A strand offers a binder a mixed surface: backbone groups that need hydrogen-bond partners lie beside side chains that prefer to be shielded from water. That was the problem posed by this site, formed from strands, loops and a stretch of helix on a DUF2442 domain-containing protein from Bacteroidales. All structures, and all verdicts on binding, were computed rather than measured.

Target sequence: MTEDIDLICVTGVEYVKGYTMRLEFSNGKVKLVNFLPLLKGKLFEPLKDLRNFVQFGLTHWALEWYNGADFAPDYLYRNGVEA

Starting minibinder, 94 residues: QSPLEIFEELKDKVIEASDEKTSKIAKKKFEEIKDLVKEIESKSEEAKKHVKFVLKTIFERFMEAKENGEVDVEKIIKDMEVRFKYYNKYLEQN

A model of the two together, with the target as the first chain:
């Protein structure tokens, strides 16, 4: 039972290239996520510049960028493809 | 204050907050990250400024967590590792 996606966390991240990252989740799954189509809104607009996009970290088991932008882990889980 | 001076102060405070088992792991991780910091900051003034910004941010978050009794050393190290590793990977590709 994989089970409670609402409690899922991002436990690992690997920058692949461009706007694509490989994410590990707390349920053991690994997903590839292309962030470019997801970068919508004022807080995410600066991240369309790759120099800004690469300034991310793994804060509180969620992906976060230098300017405070983040995505809910369950959102990334649903938007990723199996790696 | 240089990025490496901030790094060393952060390392000392994080190790102080760690139990014996975590401290051993943290020390090894900090040495790996130190090499990464040196590599990044040698590439440009822009990269050096970014390293300094990241270290100051993590330092402030660590101090806040310590004040609240909520320090998680593994999370702090993982966050720092991610920020520097993949910034450096981008620089190598571009």
């Amino acid at each position: 039972m994989t089970e409670d996606i609402d409690l899922i966390c991002v436990t690992g991240v690997e920058y692949v290239k461009g706007y694509t990252m490989r994410l590990e989740f707390s349920n053991g799954k690994v997903k590839l996520v292309n962030f470019l189509p997801l970068l919508k809104g004022k807080l995410f607009e600066p991240l369309k510049d790759l120099r800004n996009f690469v300034q991310f970290g793994l804060t509180h088991w969620a992906l976060e960028w230098y300017n405070g932008a983040d995505f809910a882990p369950d959102y990334l889980y649903r938007n990723g493809v199996e790696a | 204050q240089s990025p490496l001076e901030i790094f060393e102060e952060l390392k000392d405070k994080v190790i102080e907050a760690s139990d014996e088992k975590t401290s051993k792991i943290a020390k090894k991780k900090f040495e790996e990250i130190k090499d990464l910091v040196k590599e990044i900051e040698s590439k440009s003034e822009e990269a050096k400024k970014h390293v300094k910004f990241v270290l100051k941010t993590i330092f402030e978050r660590f101090m806040e967590a310590k004040e609240n009794g909520e320090v998680d050393v593994e999370k702090i190290i993982k966050d720092m590792e991610v920020r520097f590793k993949y910034y450096n990977k981008y620089l190598e590709q571009n």

The binder's fourth helix made most of the contacts, running from target W61 past F56–T59 to Y15, L50, R51 and V54. Its third helix contributed H50 and R61. Each swap was made in the binder, on the best design so far, called the parent.

K75→I left the modelled interaction about as strong as before. On helix 4, lysine had rested against target W61, and isoleucine reached target L58 as well. Binder D72 and E74 also engaged target W61, but binder D79 lost its hydrogen bond to target T59, perhaps offsetting the gains. The parent was kept.

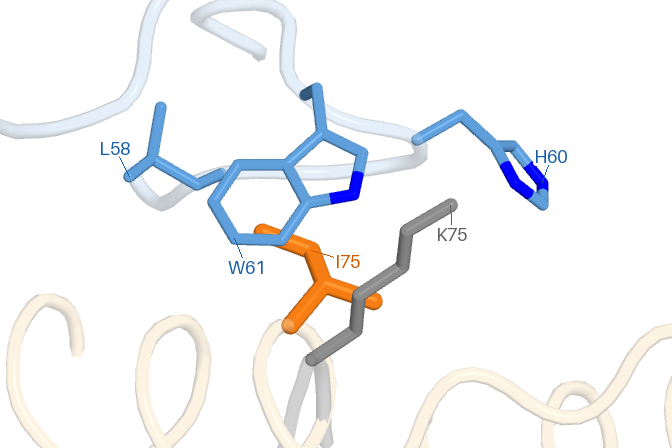
K75→I near target L58, H60 and W61, with the old side chain gray, the new one orange and target residues blue. Only one of the repeated predictions is pictured each time, with dashes for its possible hydrogen bonds; only those that persist from model to model count as bonds in the text.

S44→G/F84→Y made no appreciable difference to predicted binding and was not retained. Neither loop position 44 nor helix 4 position 84 touched the target consistently, before or after.

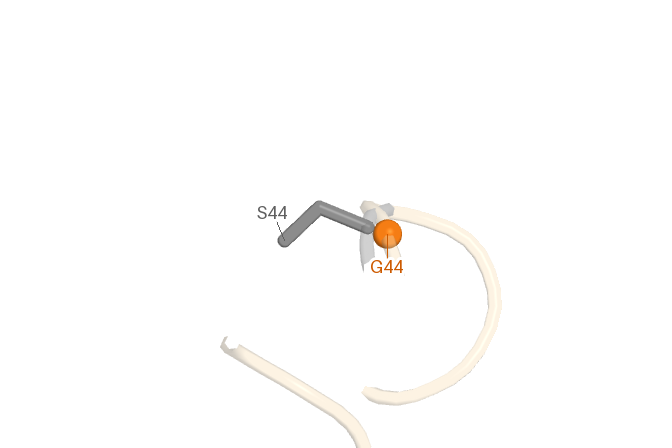
S44→G, with no target residue close enough to draw.

R83→M was strongly disfavored by the calculation. This helix 4 arginine had lain against target F56 and G57, hydrogen-bonded to T59 and formed a salt bridge with E64. Methionine cannot replace those polar interactions, which may explain why the binder could no longer be placed reliably.

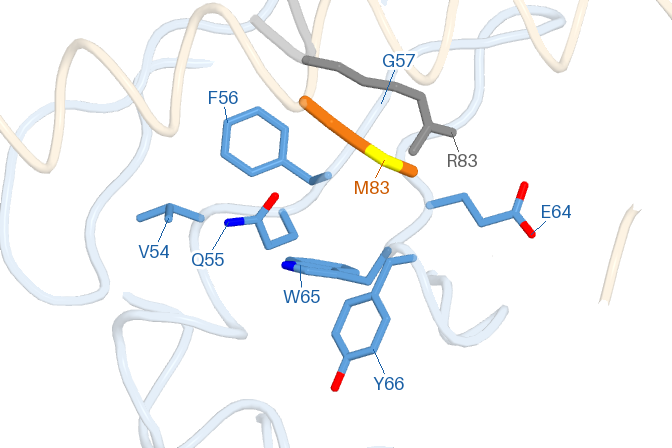
R83→M among target V54–G57 and E64–Y66.

With H50→F/R61→M, the modelled interaction got stronger, and this design became the parent. Phenylalanine stayed against target Q55 without histidine's hydrogen bond, while methionine only grazed target T59, giving up arginine's bonds to T59 and E64. Binder F53 gained contact with target Y66, and binder R83 lost its salt bridge. Better packing may have outweighed the polar losses, but neither swap could be credited alone.

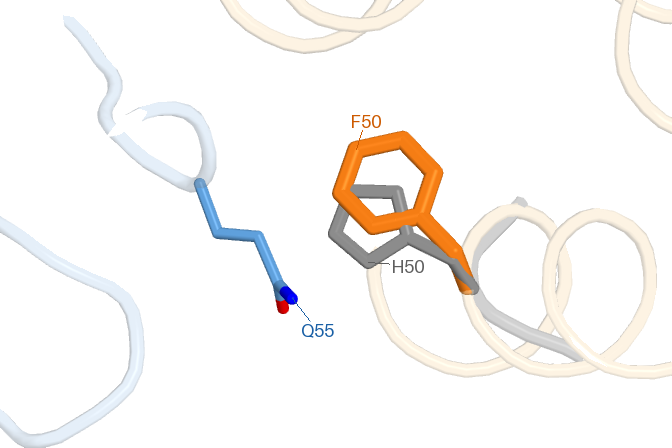
H50→F beside target Q55.

M61→R/K75→A was predicted to boost binding. The restored arginine recovered its hydrogen bond to target T59, and both it and binder R83 again paired with target E64. Alanine still touched target W61, so that contact needed no long side chain. The recovered charge pairs plausibly helped, though the swaps were not separated. The parent now carried H50→F/K75→A.

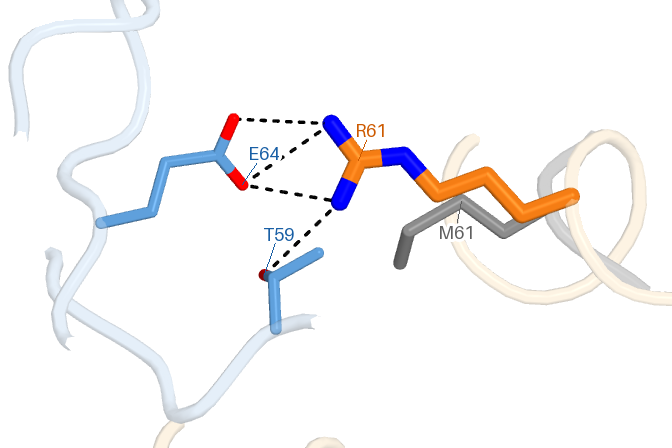
M61→R beside target T59 and E64.

F50→V/R83→M sharply diminished predicted binding. The design removed the ring beside target Q55 and the arginine bonded to target T59 and E64, and no dependable binding arrangement emerged. The earlier result for R83→M alone suggested that this swap was enough to explain it.

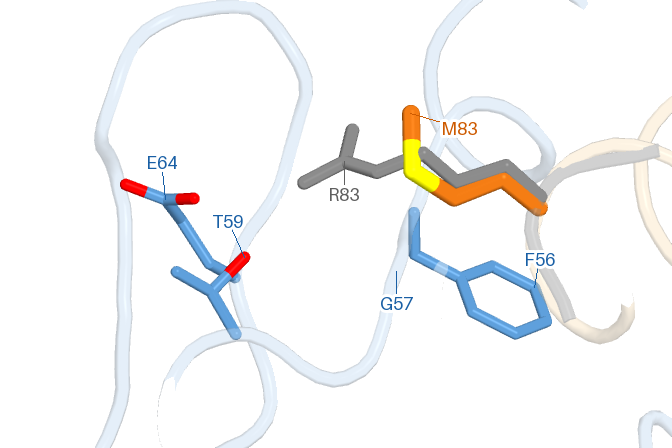
R83→M laid onto the parent's pose, near target F56, G57, T59 and E64.

D79→W made the modelled interaction far weaker. The helix 4 aspartate had nestled against target L58, hydrogen-bonding to its backbone and to target T59. Tryptophan left the binder's position uncertain, probably because the bulky ring could not accept those bonds.

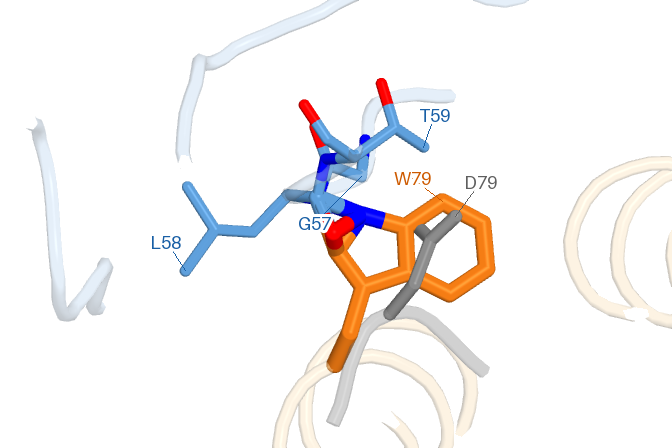
D79→W beside target G57, L58 and T59.

The calculation heavily disfavored D72→I/D79→L, finding no trustworthy placement. Binder D72, in a loop, had only brushed target W61, so suspicion fell on position 79. Leucine is much closer to aspartate in size than tryptophan is, which pointed to the missing carboxylate more than to bulk.

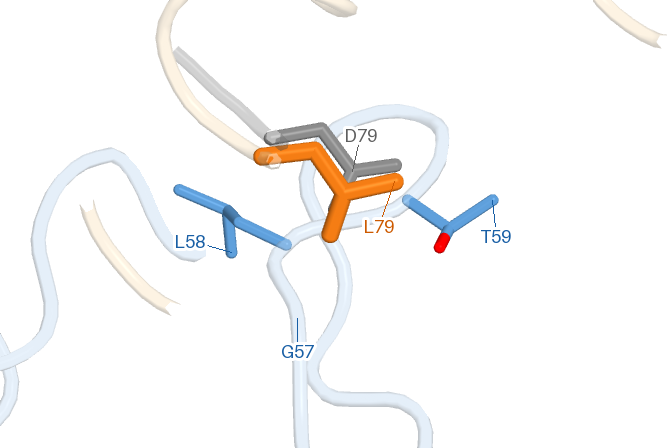
D79→L laid onto the parent's pose, near target G57, L58 and T59.

Y90→R was predicted to diminish binding greatly. Near the end of helix 4, tyrosine had covered target L50, R51 and V54; with arginine, the complex was poorly defined. A positive charge probably suited neither this largely nonpolar patch nor the target's own arginine.

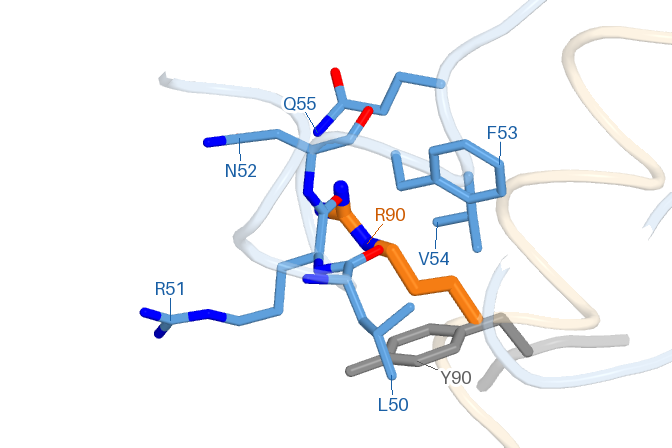
Y90→R laid onto the parent's pose, near target L50–Q55.

With D72→A/Y90→G, the modelled interaction got weaker. Alanine made no lasting contact, and glycine merely skimmed target Y15 and V54. Binder L91 came against target R51 and V54, and binder N94 hydrogen-bonded to target Y15, perhaps partly making up for the lost ring.

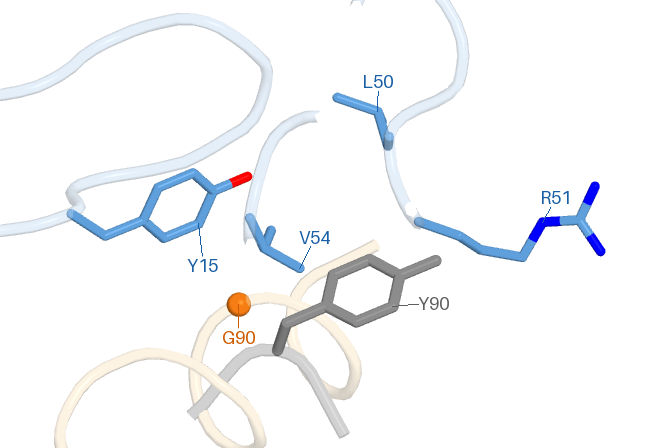
Y90→G near target Y15, L50, R51 and V54.

Y86→G was strongly favored by the calculation and was carried forward. This helix 4 tyrosine had hydrogen-bonded to the backbone of target V13 and lain across V13, E14, Y15 and F56, whereas glycine hardly reached Y15 and F56. Binder V82 gained packing against target L58, as did binder K89 against target Y15. Binder R61 traded target T59 and E64 for the L58 backbone, and binder D79 lost its bond to target T59. Removing the ring may have let the helix settle better, but the contacts did not clearly explain so large a gain.

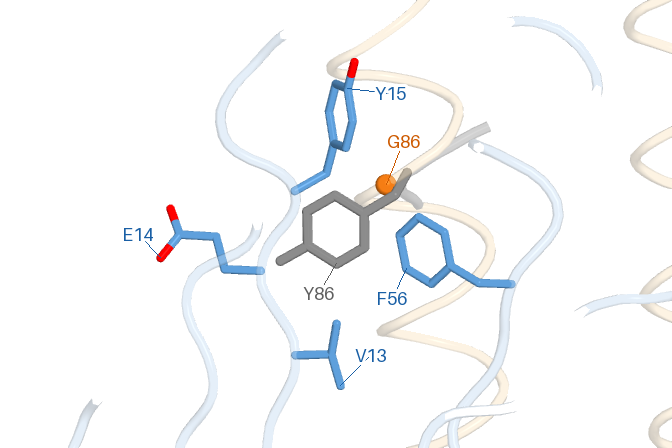
Y86→G near target V13, E14, Y15 and F56.

Predicted binding fell steeply with D79→E/V82→S. The longer glutamate still touched target L58 but lost the backbone hydrogen bond. Serine, midway along helix 4, exchanged valine's packing against target V13 and F56–L58 for a bond to the V13 backbone. The binder shifted, and its R83 let go of target T59. Either the acid's length or the lost nonpolar cover could have been responsible.

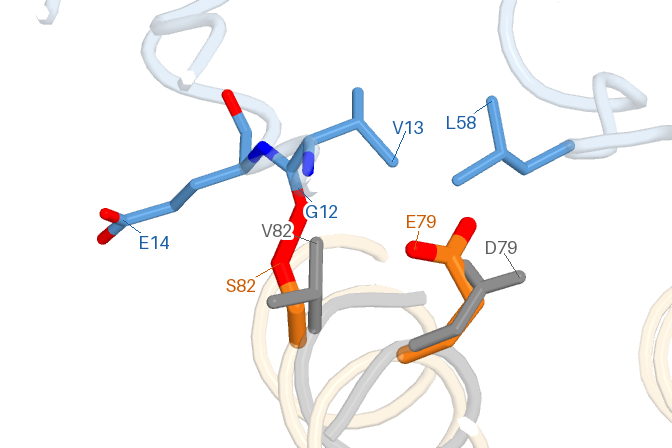
D79→E/V82→S near target G12, V13, E14 and L58, with the old binder laid onto the new pose.

V82→W/Y90→L left the modelled interaction much weaker, with no reliable docking geometry. Tryptophan may have been too large for valine's place among target V13 and F56–L58, although the ring covering target Y15, L50, R51 and V54 was removed at the same time.

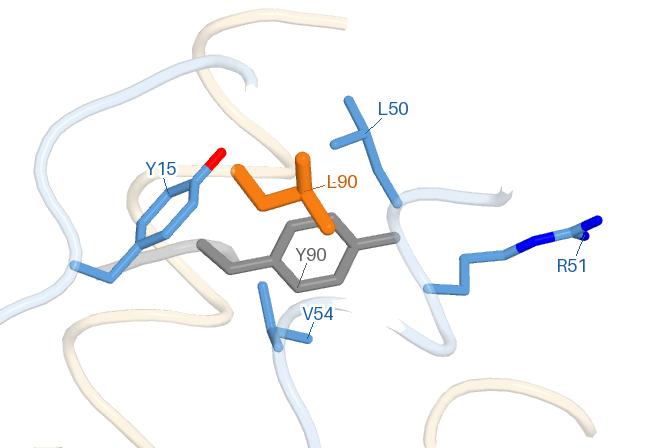
Y90→L, from the double swap, near target Y15, L50, R51 and V54.

F50→N/D79→V was disfavored by a wide margin in the calculation. Asparagine hydrogen-bonded to target Q55, where phenylalanine had packed, but valine lost the bond to the target L58 backbone and scarcely met L58 or T59. Binder F53, R61 and A75 also lost contacts, while R83 and K89 gained some. The result fitted a need for aspartate at 79 without isolating it.

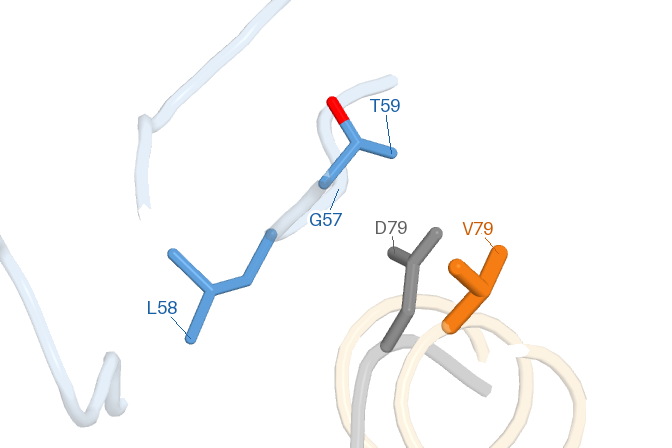
D79→V beside target G57, L58 and T59.

F53→L/A75→S roughly preserved predicted binding, and the parent stayed. On helix 3, leucine gave up target Y66 and only grazed Q55, while serine kept alanine's contact with target W61. Binder R83 added packing against target F56. The aromatic contact at 53 appeared dispensable.

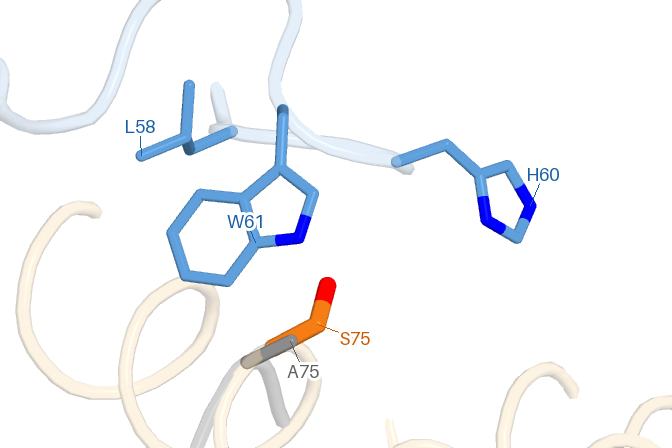
A75→S near target L58, H60 and W61.

The calculation was essentially indifferent to F50→H/R61→M, which was not kept. Histidine lay against target Q55 as phenylalanine had, and methionine, just brushing target T59, lost the bond to the L58 backbone. Neither original helix 3 side chain seemed essential in this parent.

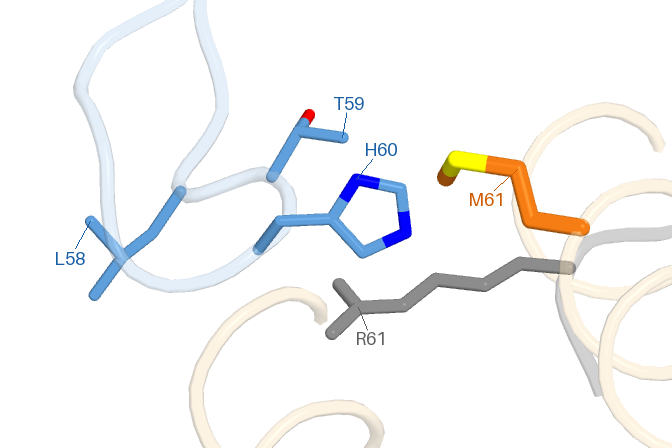
R61→M near target L58, T59 and H60.

Y90→L alone weakened the modelled interaction. Leucine retained target Y15, L50 and V54 but missed R51, and binder Y87 lost its contact with target V54. A smaller nonpolar side chain apparently replaced the ring only in part. The loss was milder than with V82→W/Y90→L, implicating tryptophan in that design's further decline.

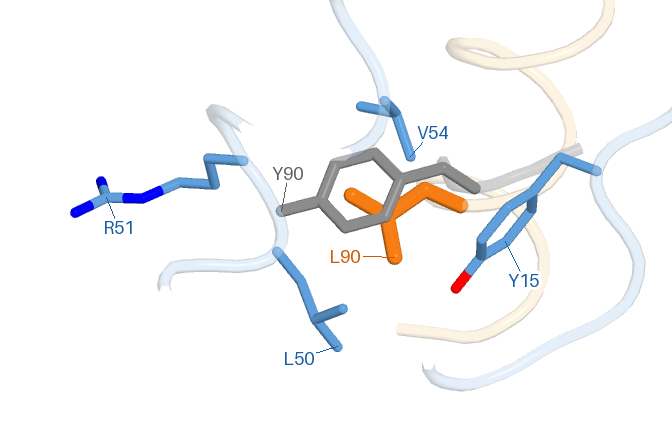
Y90→L alone, near target Y15, L50, R51 and V54.

The best design overall carried H50→F/K75→A/Y86→G. Its interface was modelled with confidence, and its predicted binding was far stronger than at the start.

Final sequence: QSPLEIFEELKDKVIEASDEKTSKIAKKKFEEIKDLVKEIESKSEEAKKFVKFVLKTIFERFMEAKENGEVDVEAIIKDMEVRFKGYNKYLEQN

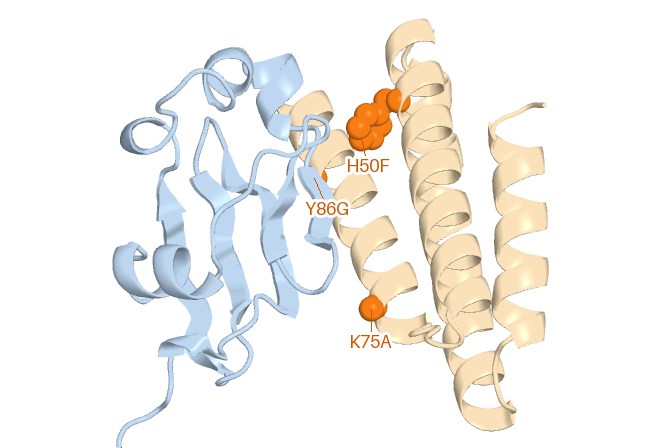
The final complex, with the target pale blue, the binder pale orange and side chains that differ from the start as orange spheres.

Against this target, the predictions favored a helix combining polar anchors with fitted nonpolar contacts. The anchors were aspartate at binder position 79, bonded to the target L58 backbone, and arginine at 83, bonded to target T59. The packing came from a compact valine at 82, against target V13 and F56–L58, and a broad tyrosine at 90, over target Y15, L50, R51 and V54. Glycine was much preferred to tyrosine at 86, despite touching less, while binder positions 50, 53, 61 and 75 tolerated some variation. The changes to avoid, by these predictions, were replacing binder D79 or R83, putting a positive or smaller residue at 90, and probably making 82 bulky or polar.